The target is an acyl carrier protein from Paenibacillus, or possibly one domain of it. The site is mostly helical, with some loop residues, and offers a hydrophobic surface alongside polar and acidic side chains.

Target sequence: MASMEREEEREDIMNGLRKDMAELIDDAWLAGRIGENDLLEPAGVDSFVMINLILRVEQRYGLTLSDGELRPEVVGTLGGLADSICAKRKEDTA

Starting nanobody (VHH) sequence: EVQLVESGGGLVQAGGSLRLSCVASGITLSTSAMAWYRQPPGNERDWVATIFRSLGFYADSVKGRFTVSRDNAKNTLYLQMNSLEPEDTATYYCWDRKRKIWGQGTLVTVSS

Structure prediction before any mutation:
């Protein structure tokens, strides 16, 4: 049940976020080129797309990120959002 | 019924400040993404700011000058506007993203 399962879990979350972004963005080329550590807002992703990404991933995993977890420097990247979801899920499985 | 009512607009000199309010009924602001838009005279409606939970988003033209916030107890969305410029002259609208409803607008006039 080890760290390999956590790596697979994060990768599943990341794959879902990229699929969500491709559906939300009118620019499939941009959706495919955004790196996991790229800040979404400077990359051209508007606030409504970012909000919908958060809402979709929360619904998918049945959780709600708190105000302390919704920090702009964290959820402003795909990787940071995925990490936040992973961390939240570990808290809920205790 | 869901209603949005803006207030706080008026005439202000360049460099001044105003705080706009948007009172909502029939929705809980803490669970909805909400935004401020503005329509300059004779122009299209432009996005100004969005609030989602603790996250605020701003158009480049207003970053550092405007702050969006909410007061959950009063079910009210605010837009604090500082260092106002004549180009900020517009009718300001609040907007509920989930229900796609607009308020009636409040006019802000910034004189040079």

The structures and the effect of every change are computed, with nothing measured in a laboratory. Numbering runs sequentially along each chain and follows no antibody scheme.

At the start, the binder's CDR2 loop supplies most of the interface. Its Phe52, Leu55 and Phe57 cover a nonpolar patch that includes target Ile51 and Leu70, its Arg53 forms a salt bridge with target Glu58, and its Thr50 hydrogen-bonds to target Ser47. From CDR3, Trp95 and Arg97 rest against target Phe48.

## Mutant 1

What happens when arginine 97 changes to tyrosine in CDR3? Predicted affinity is lower. Either side chain lies against target Phe48, but binder Thr50 loses its contact with that ring and its hydrogen bond to target Ser47. The cost may therefore arise away from the changed residue.

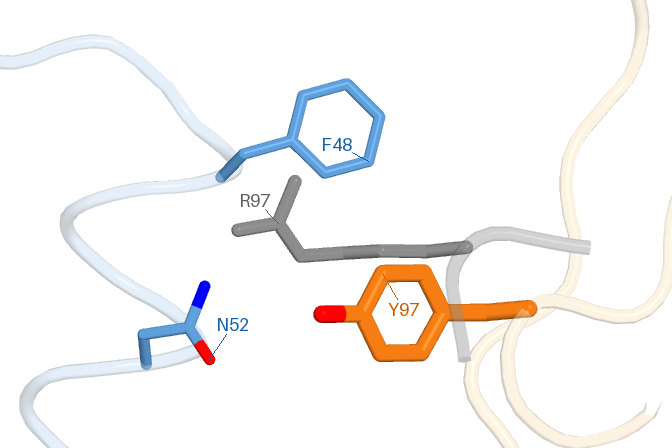
Arginine 97 to tyrosine near target Phe48 and Asn52, with the old side chain gray, the new one orange and target residues blue. Only one of the repeated predictions is pictured each time, with dashes for its possible hydrogen bonds; the text counts only contacts that most of the models share.

## Mutant 2

How does the binder fare with phenylalanine 57 to serine and tyrosine 58 to serine in CDR2, plus arginine 97 to leucine? The set is predicted to be severely damaging, and the binder cannot be placed reliably. Serine is too small to replace the Phe57 ring over target Ser47, Met50 and Ile51, a plausible cause, although the changes cannot be judged separately.

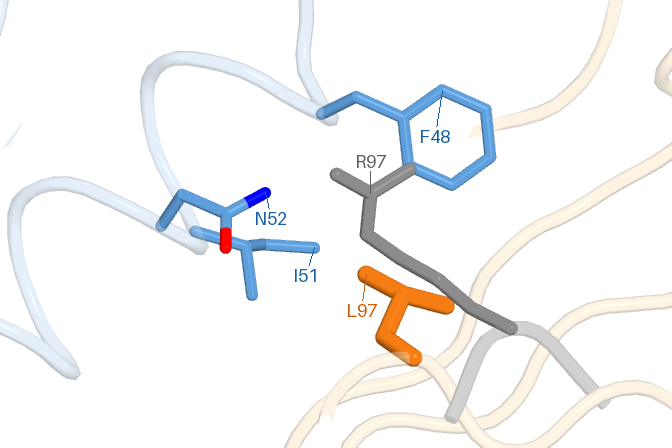
Arginine 97 to leucine, with target Phe48, Ile51 and Asn52.

## Mutant 3

What follows from serine 54 to alanine, leucine 55 to phenylalanine and tyrosine 58 to arginine, all in CDR2? This mutant is far less likely to bind, by the model, and its position is uncertain. Binder Ser54 originally touches target Asp67 and hydrogen-bonds to the target's Leu70 backbone, while binder Leu55 fits against target Leu70, Pro72 and Val75. Alanine lacks a hydroxyl, and a rigid ring may not fit where leucine does.

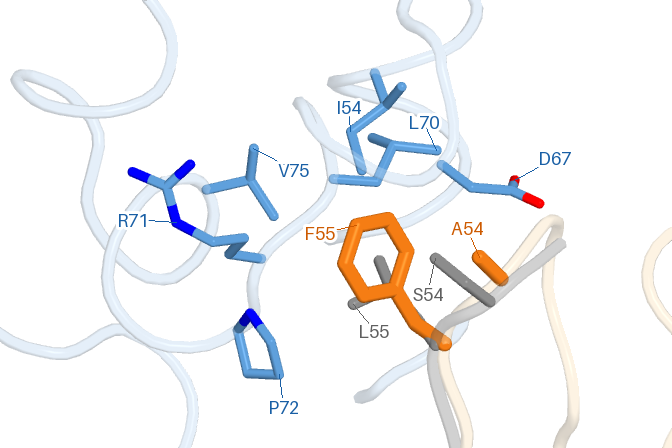
Leucine 55 to phenylalanine and serine 54 to alanine, overlaid on the earlier pose near target Asp67, Leu70, Pro72 and Val75.

## Mutant 4

What about alanine 35 to proline in CDR1, with phenylalanine 52 to glycine and serine 54 to tyrosine in CDR2? The modelled interaction gets much weaker, and no dependable arrangement emerges. Glycine removes the ring that covers target Ile51, Ile54 and Leu55. Proline could also distort the binder's backbone, and tyrosine could crowd target Asp67.

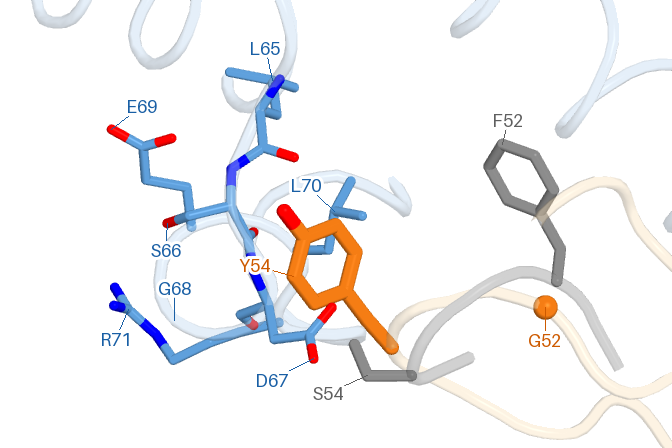
Serine 54 to tyrosine and phenylalanine 52 to glycine, superimposed on the earlier pose beside target Leu65 through Arg71.

## Mutant 5

Does changing arginine 97 to histidine make a difference? It is predicted to be advantageous, and this becomes the best design so far. Histidine keeps the contact with target Phe48, while binder Trp95 loses its own. A compact aromatic ring may suit that neighbor, but the contacts alone do not explain the gain.

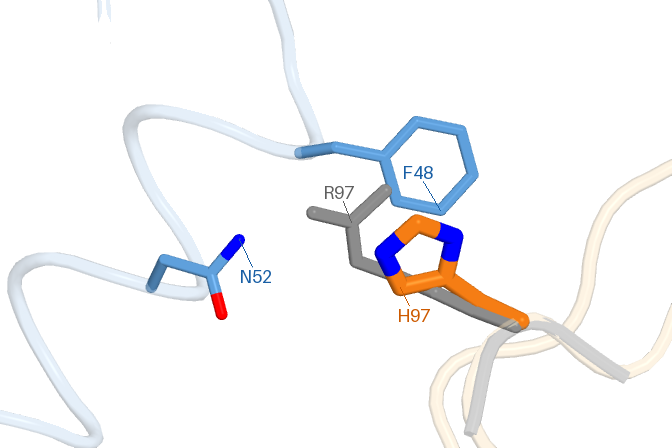
Arginine 97 to histidine, with target Phe48 and Asn52.

## Mutant 6

With His97 carried forward, what does alanine 33 to phenylalanine do in CDR1? The change is predicted to be deleterious. Alanine touches target Ile51, and the new ring reaches target Phe48 too, but binder Thr50 no longer sits snugly against target Ser47 and Phe48. The bulky ring may gain its contact at a neighbor's expense.

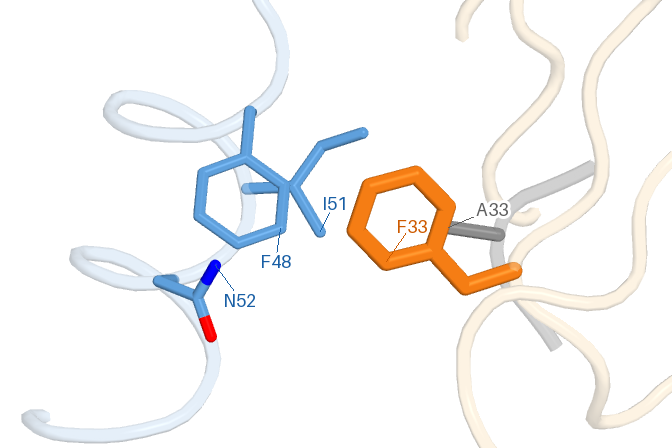
Alanine 33 to phenylalanine, with target Phe48, Ile51 and Asn52.

## Mutant 7

How does CDR2 respond to arginine 53 to tyrosine, serine 54 to aspartate and leucine 55 to arginine? Predicted affinity is far lower, with no trustworthy placement of the binder. Tyrosine cannot keep the salt bridge to target Glu58, aspartate brings negative charge toward target Asp67, and arginine puts a charge where leucine meets target Leu70, Pro72 and Val75. Any of these could contribute.

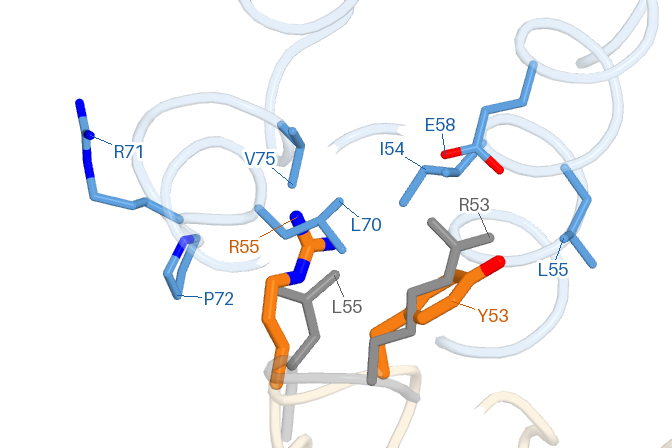
Arginine 53 to tyrosine and leucine 55 to arginine, overlaid on the earlier pose near target Glu58, Leu70, Pro72 and Val75.

## Mutant 8

What is the effect of phenylalanine 57 to methionine? It is predicted to be neutral and is not kept. Methionine covers target Ser47, Met50 and Ile51 as the ring does, suggesting that a flexible hydrophobic chain can serve here. Elsewhere, binder Ala35 gains contact with target Phe48 and binder Trp47 with target Ser47, while binder Ser54 switches its hydrogen bond from the target's Leu70 backbone to Asp67.

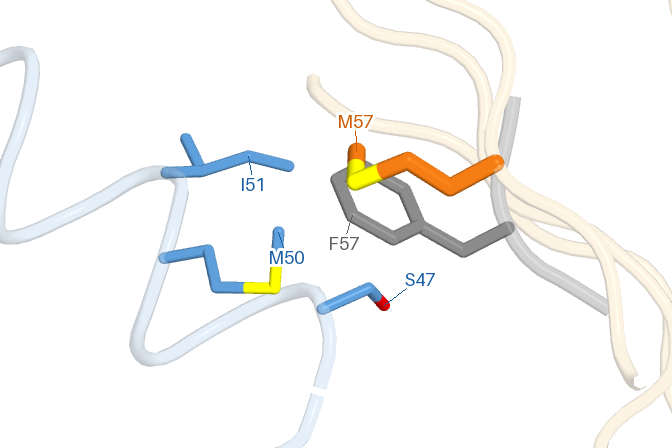
Phenylalanine 57 to methionine, with target Ser47, Met50 and Ile51.

## Mutant 9

Where do threonine 50 to arginine, serine 54 to threonine and phenylalanine 57 to tyrosine lead? The modelled interaction gets weaker. Binder Arg50 still hydrogen-bonds to target Ser47, but leans on Ile51 in place of the target's Ser47 and Phe48. Binder Thr54 touches target Asp67 but lacks the bond to the target's Leu70 backbone, and Tyr57 keeps the old ring's partners. Altered packing at position 50 may matter, though it is not isolated.

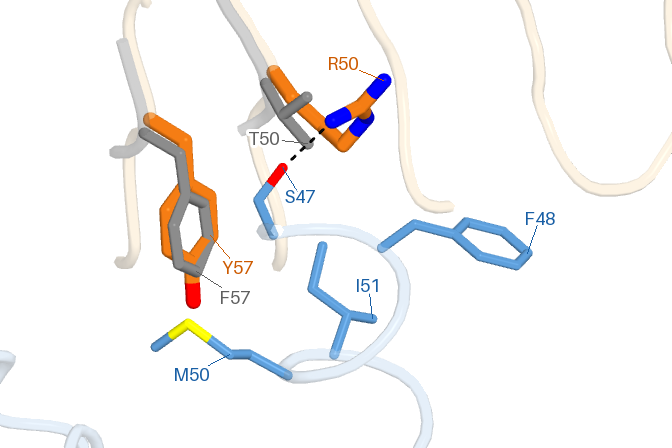
Phenylalanine 57 to tyrosine and threonine 50 to arginine, with target Ser47, Phe48, Met50 and Ile51.

## Mutant 10

What does tyrosine 58 to arginine do alone? It is predicted to be tolerated, and the best design so far stays the same. Both side chains only graze target Glu41, so the new charge makes no salt bridge. This suggests that the loss in mutant 3 involves its changes at positions 54 or 55.

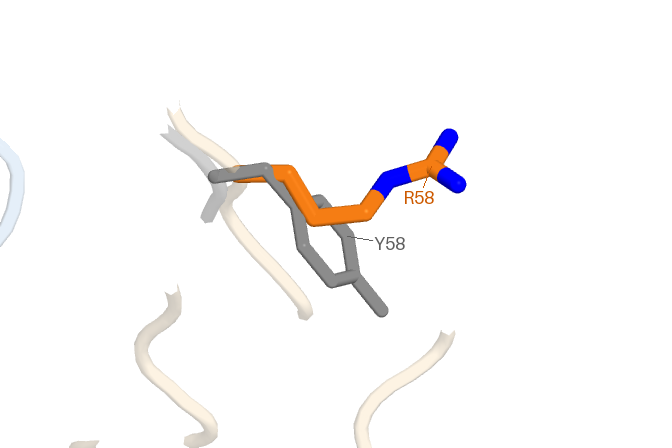
Tyrosine 58 to arginine, with no target residue near enough to draw.

## Mutant 11

What comes of leucine 29 to isoleucine and threonine 31 to asparagine in CDR1, together with leucine 55 to arginine? By the model, binding is much less likely, and the complex has no well-defined arrangement. Neither CDR1 position has a lasting target contact beforehand. Suspicion thus falls on Arg55, shared with mutant 7, whose charge would face the nonpolar target residues Leu70, Pro72 and Val75, though it is not tested alone.

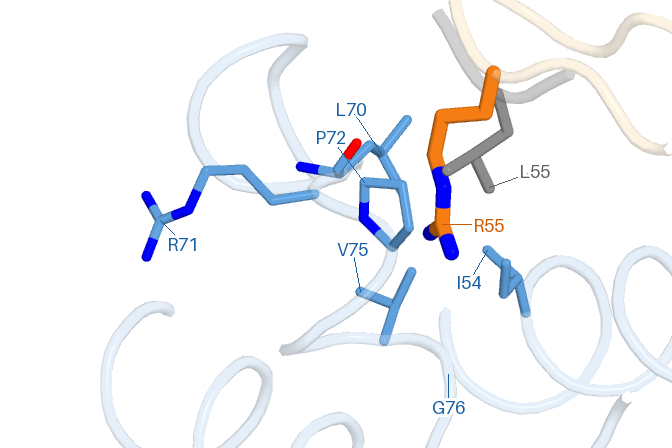
Leucine 55 to arginine, superimposed on the earlier pose near target Ile54, Leu70, Pro72 and Val75.

## Mutant 12

How does glycine 56 to threonine in CDR2 turn out? Predicted affinity is higher, so Thr56 joins His97 in the best design so far. Neither glycine nor threonine consistently touches the target, although binder Ala35 now settles against target Phe48. Threonine allows less backbone freedom than glycine and may steady the loop, but that is an inference.

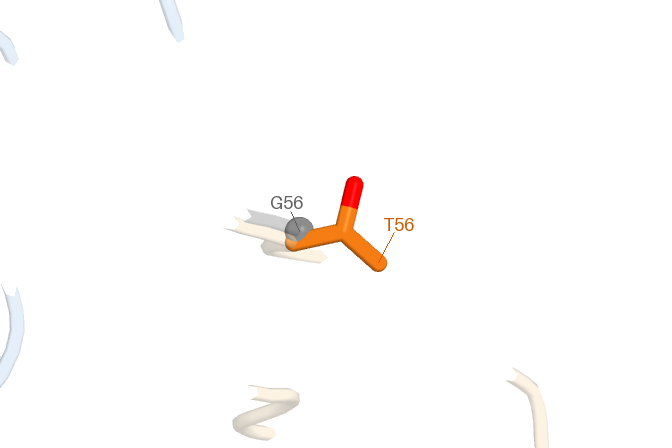
Glycine 56 to threonine, with no target residue close enough to show.

## Mutant 13

What results from alanine 33 to proline, phenylalanine 52 to methionine and tyrosine 58 to phenylalanine? Together they are predicted to be strongly deleterious. Both Pro33 and Met52 keep their old partners, adding target Leu55 and Ile54 respectively, while position 58 loses its faint contact with target Glu41. Binder Thr50 gives up target Ser47, hydrogen bond included, for Ile51, and binder Ala35 leaves target Phe48. These losses may outweigh the added hydrophobic contacts.

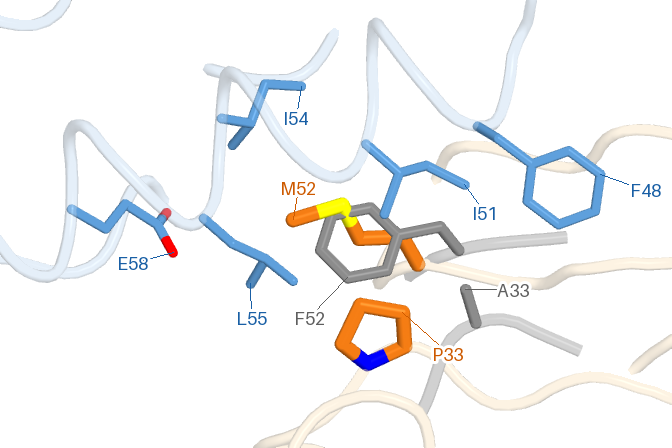
Phenylalanine 52 to methionine and alanine 33 to proline, with target Phe48, Ile51, Ile54, Leu55 and Glu58.

## Mutant 14

What if the only change is phenylalanine 52 to tyrosine? The modelled interaction becomes far weaker. The ring still meets target Ile51 and Leu55 and adds a hydrogen bond to target Glu58, while binder Arg53 gains a salt bridge to target Asp67. These contacts do not account for the drop. Possibly, burying the hydroxyl beside a hydrophobic patch costs more than its bond returns.

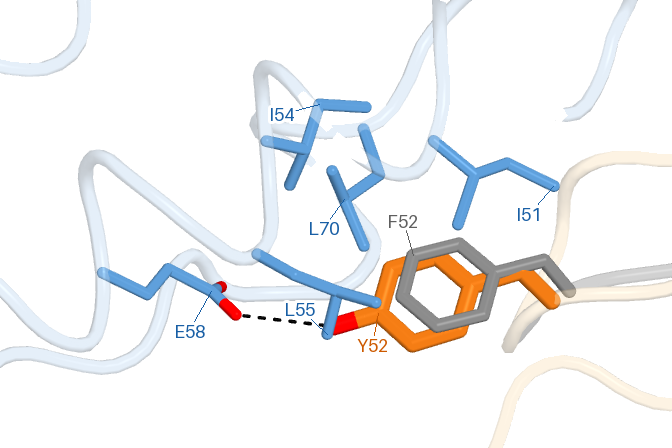
Phenylalanine 52 to tyrosine, with target Ile51, Ile54, Leu55, Glu58 and Leu70.

## Mutant 15

How do alanine 33 to isoleucine in CDR1 and histidine 97 to tyrosine and lysine 98 to glutamine in CDR3 act together? They are predicted to be beneficial, and all enter the best design so far. Ile33 reaches target Phe48 as well as Ile51, Tyr97 stays against target Phe48 and adds a hydrogen bond to target Asn52, and position 98 still makes no stable contact. The binder's framework Trp47 also meets target Phe48. Since Tyr97 alone lowers predicted affinity in mutant 1, its value may depend on its surroundings, and no single change can take the credit.

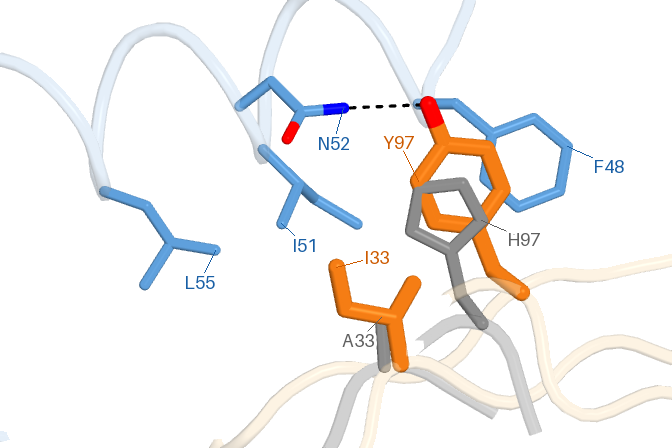
Alanine 33 to isoleucine and histidine 97 to tyrosine, with target Phe48, Ile51, Asn52 and Leu55.

## Mutant 16

What happens with arginine 53 to serine, tyrosine 58 to asparagine and tyrosine 97 to threonine? The mutant is much less likely to bind, by the model, and docks differently. Ser53 now hydrogen-bonds to target Glu41 and Ser47, Asn58 pairs backbone to backbone with target Gly68, and Thr97 touches target Pro72. Losing the salt bridge to target Glu58 and the ring's contacts with target Phe48 and Asn52 may remove anchors of the earlier orientation.

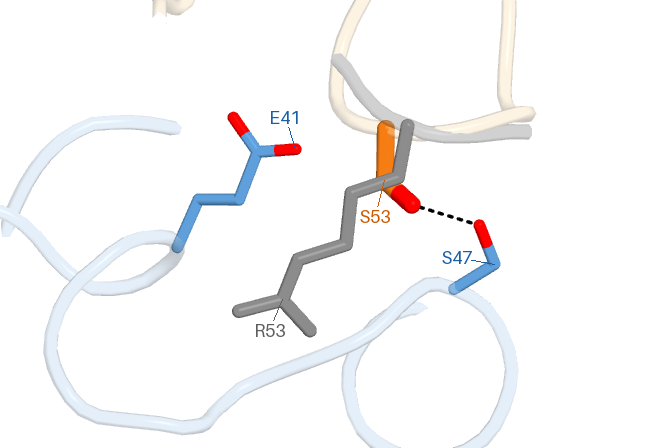
Arginine 53 to serine near target Glu41 and Ser47, with the old binder overlaid on the new pose.

## Mutant 17

What do threonine 28 to aspartate, serine 30 to arginine and threonine 31 to asparagine do in CDR1? Predicted affinity is about the same, and the changes are not kept. None of these positions engages the target steadily before or after, which probably explains why even new charges matter little.

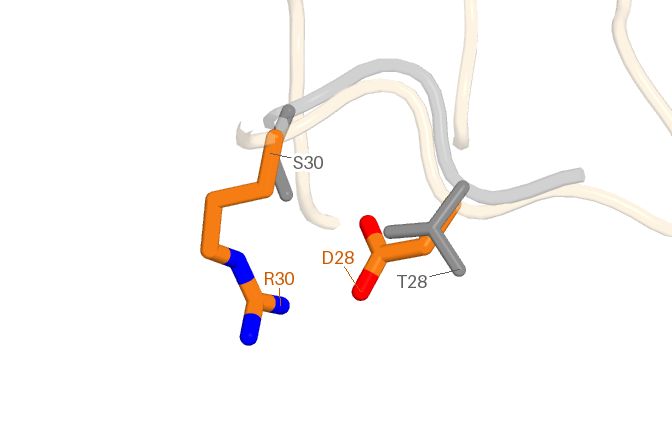
Threonine 28 to aspartate and serine 30 to arginine, with no target residue near enough to appear.

## What this target wants

The overall best design is mutant 15, with far higher predicted affinity than the start and a confidently modelled interface. Relative to the start, it carries alanine 33 to isoleucine, glycine 56 to threonine, arginine 97 to tyrosine and lysine 98 to glutamine.

Final sequence: EVQLVESGGGLVQAGGSLRLSCVASGITLSTSIMAWYRQPPGNERDWVATIFRSLTFYADSVKGRFTVSRDNAKNTLYLQMNSLEPEDTATYYCWDYQRKIWGQGTLVTVSS

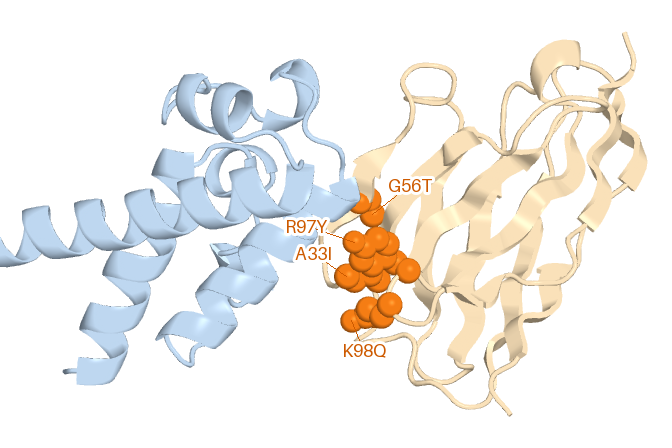
The whole final complex, with the target pale blue, the binder pale orange and side chains that differ from the start as orange spheres.

The predictions favor surrounding target Phe48 with hydrophobic and aromatic side chains, here binder Ile33, Ala35, Trp47, Trp95 and Tyr97, with Tyr97 also bonding to target Asn52. In CDR2, they favor a small polar Thr50 bonded to target Ser47, Phe52 over target Ile51 and Leu55, Arg53 paired with target Glu58, and a small Ser54 beside target Asp67. The loop is completed by leucine at 55 against target Leu70, Pro72 and Val75, threonine at 56, and phenylalanine or methionine at 57. Binder positions 28, 30, 31 and 58 appear more forgiving.

The predictions argue against phenylalanine at binder position 33 and especially tyrosine at 52, even though both add contacts. Less directly, the combined changes warn against charge at 55, proline at 33 or 35, and much smaller side chains at 52, 53 or 57. They also disfavor disturbing Thr50's contacts with target Ser47 and Phe48, a loss that repeatedly accompanies lower predicted affinity.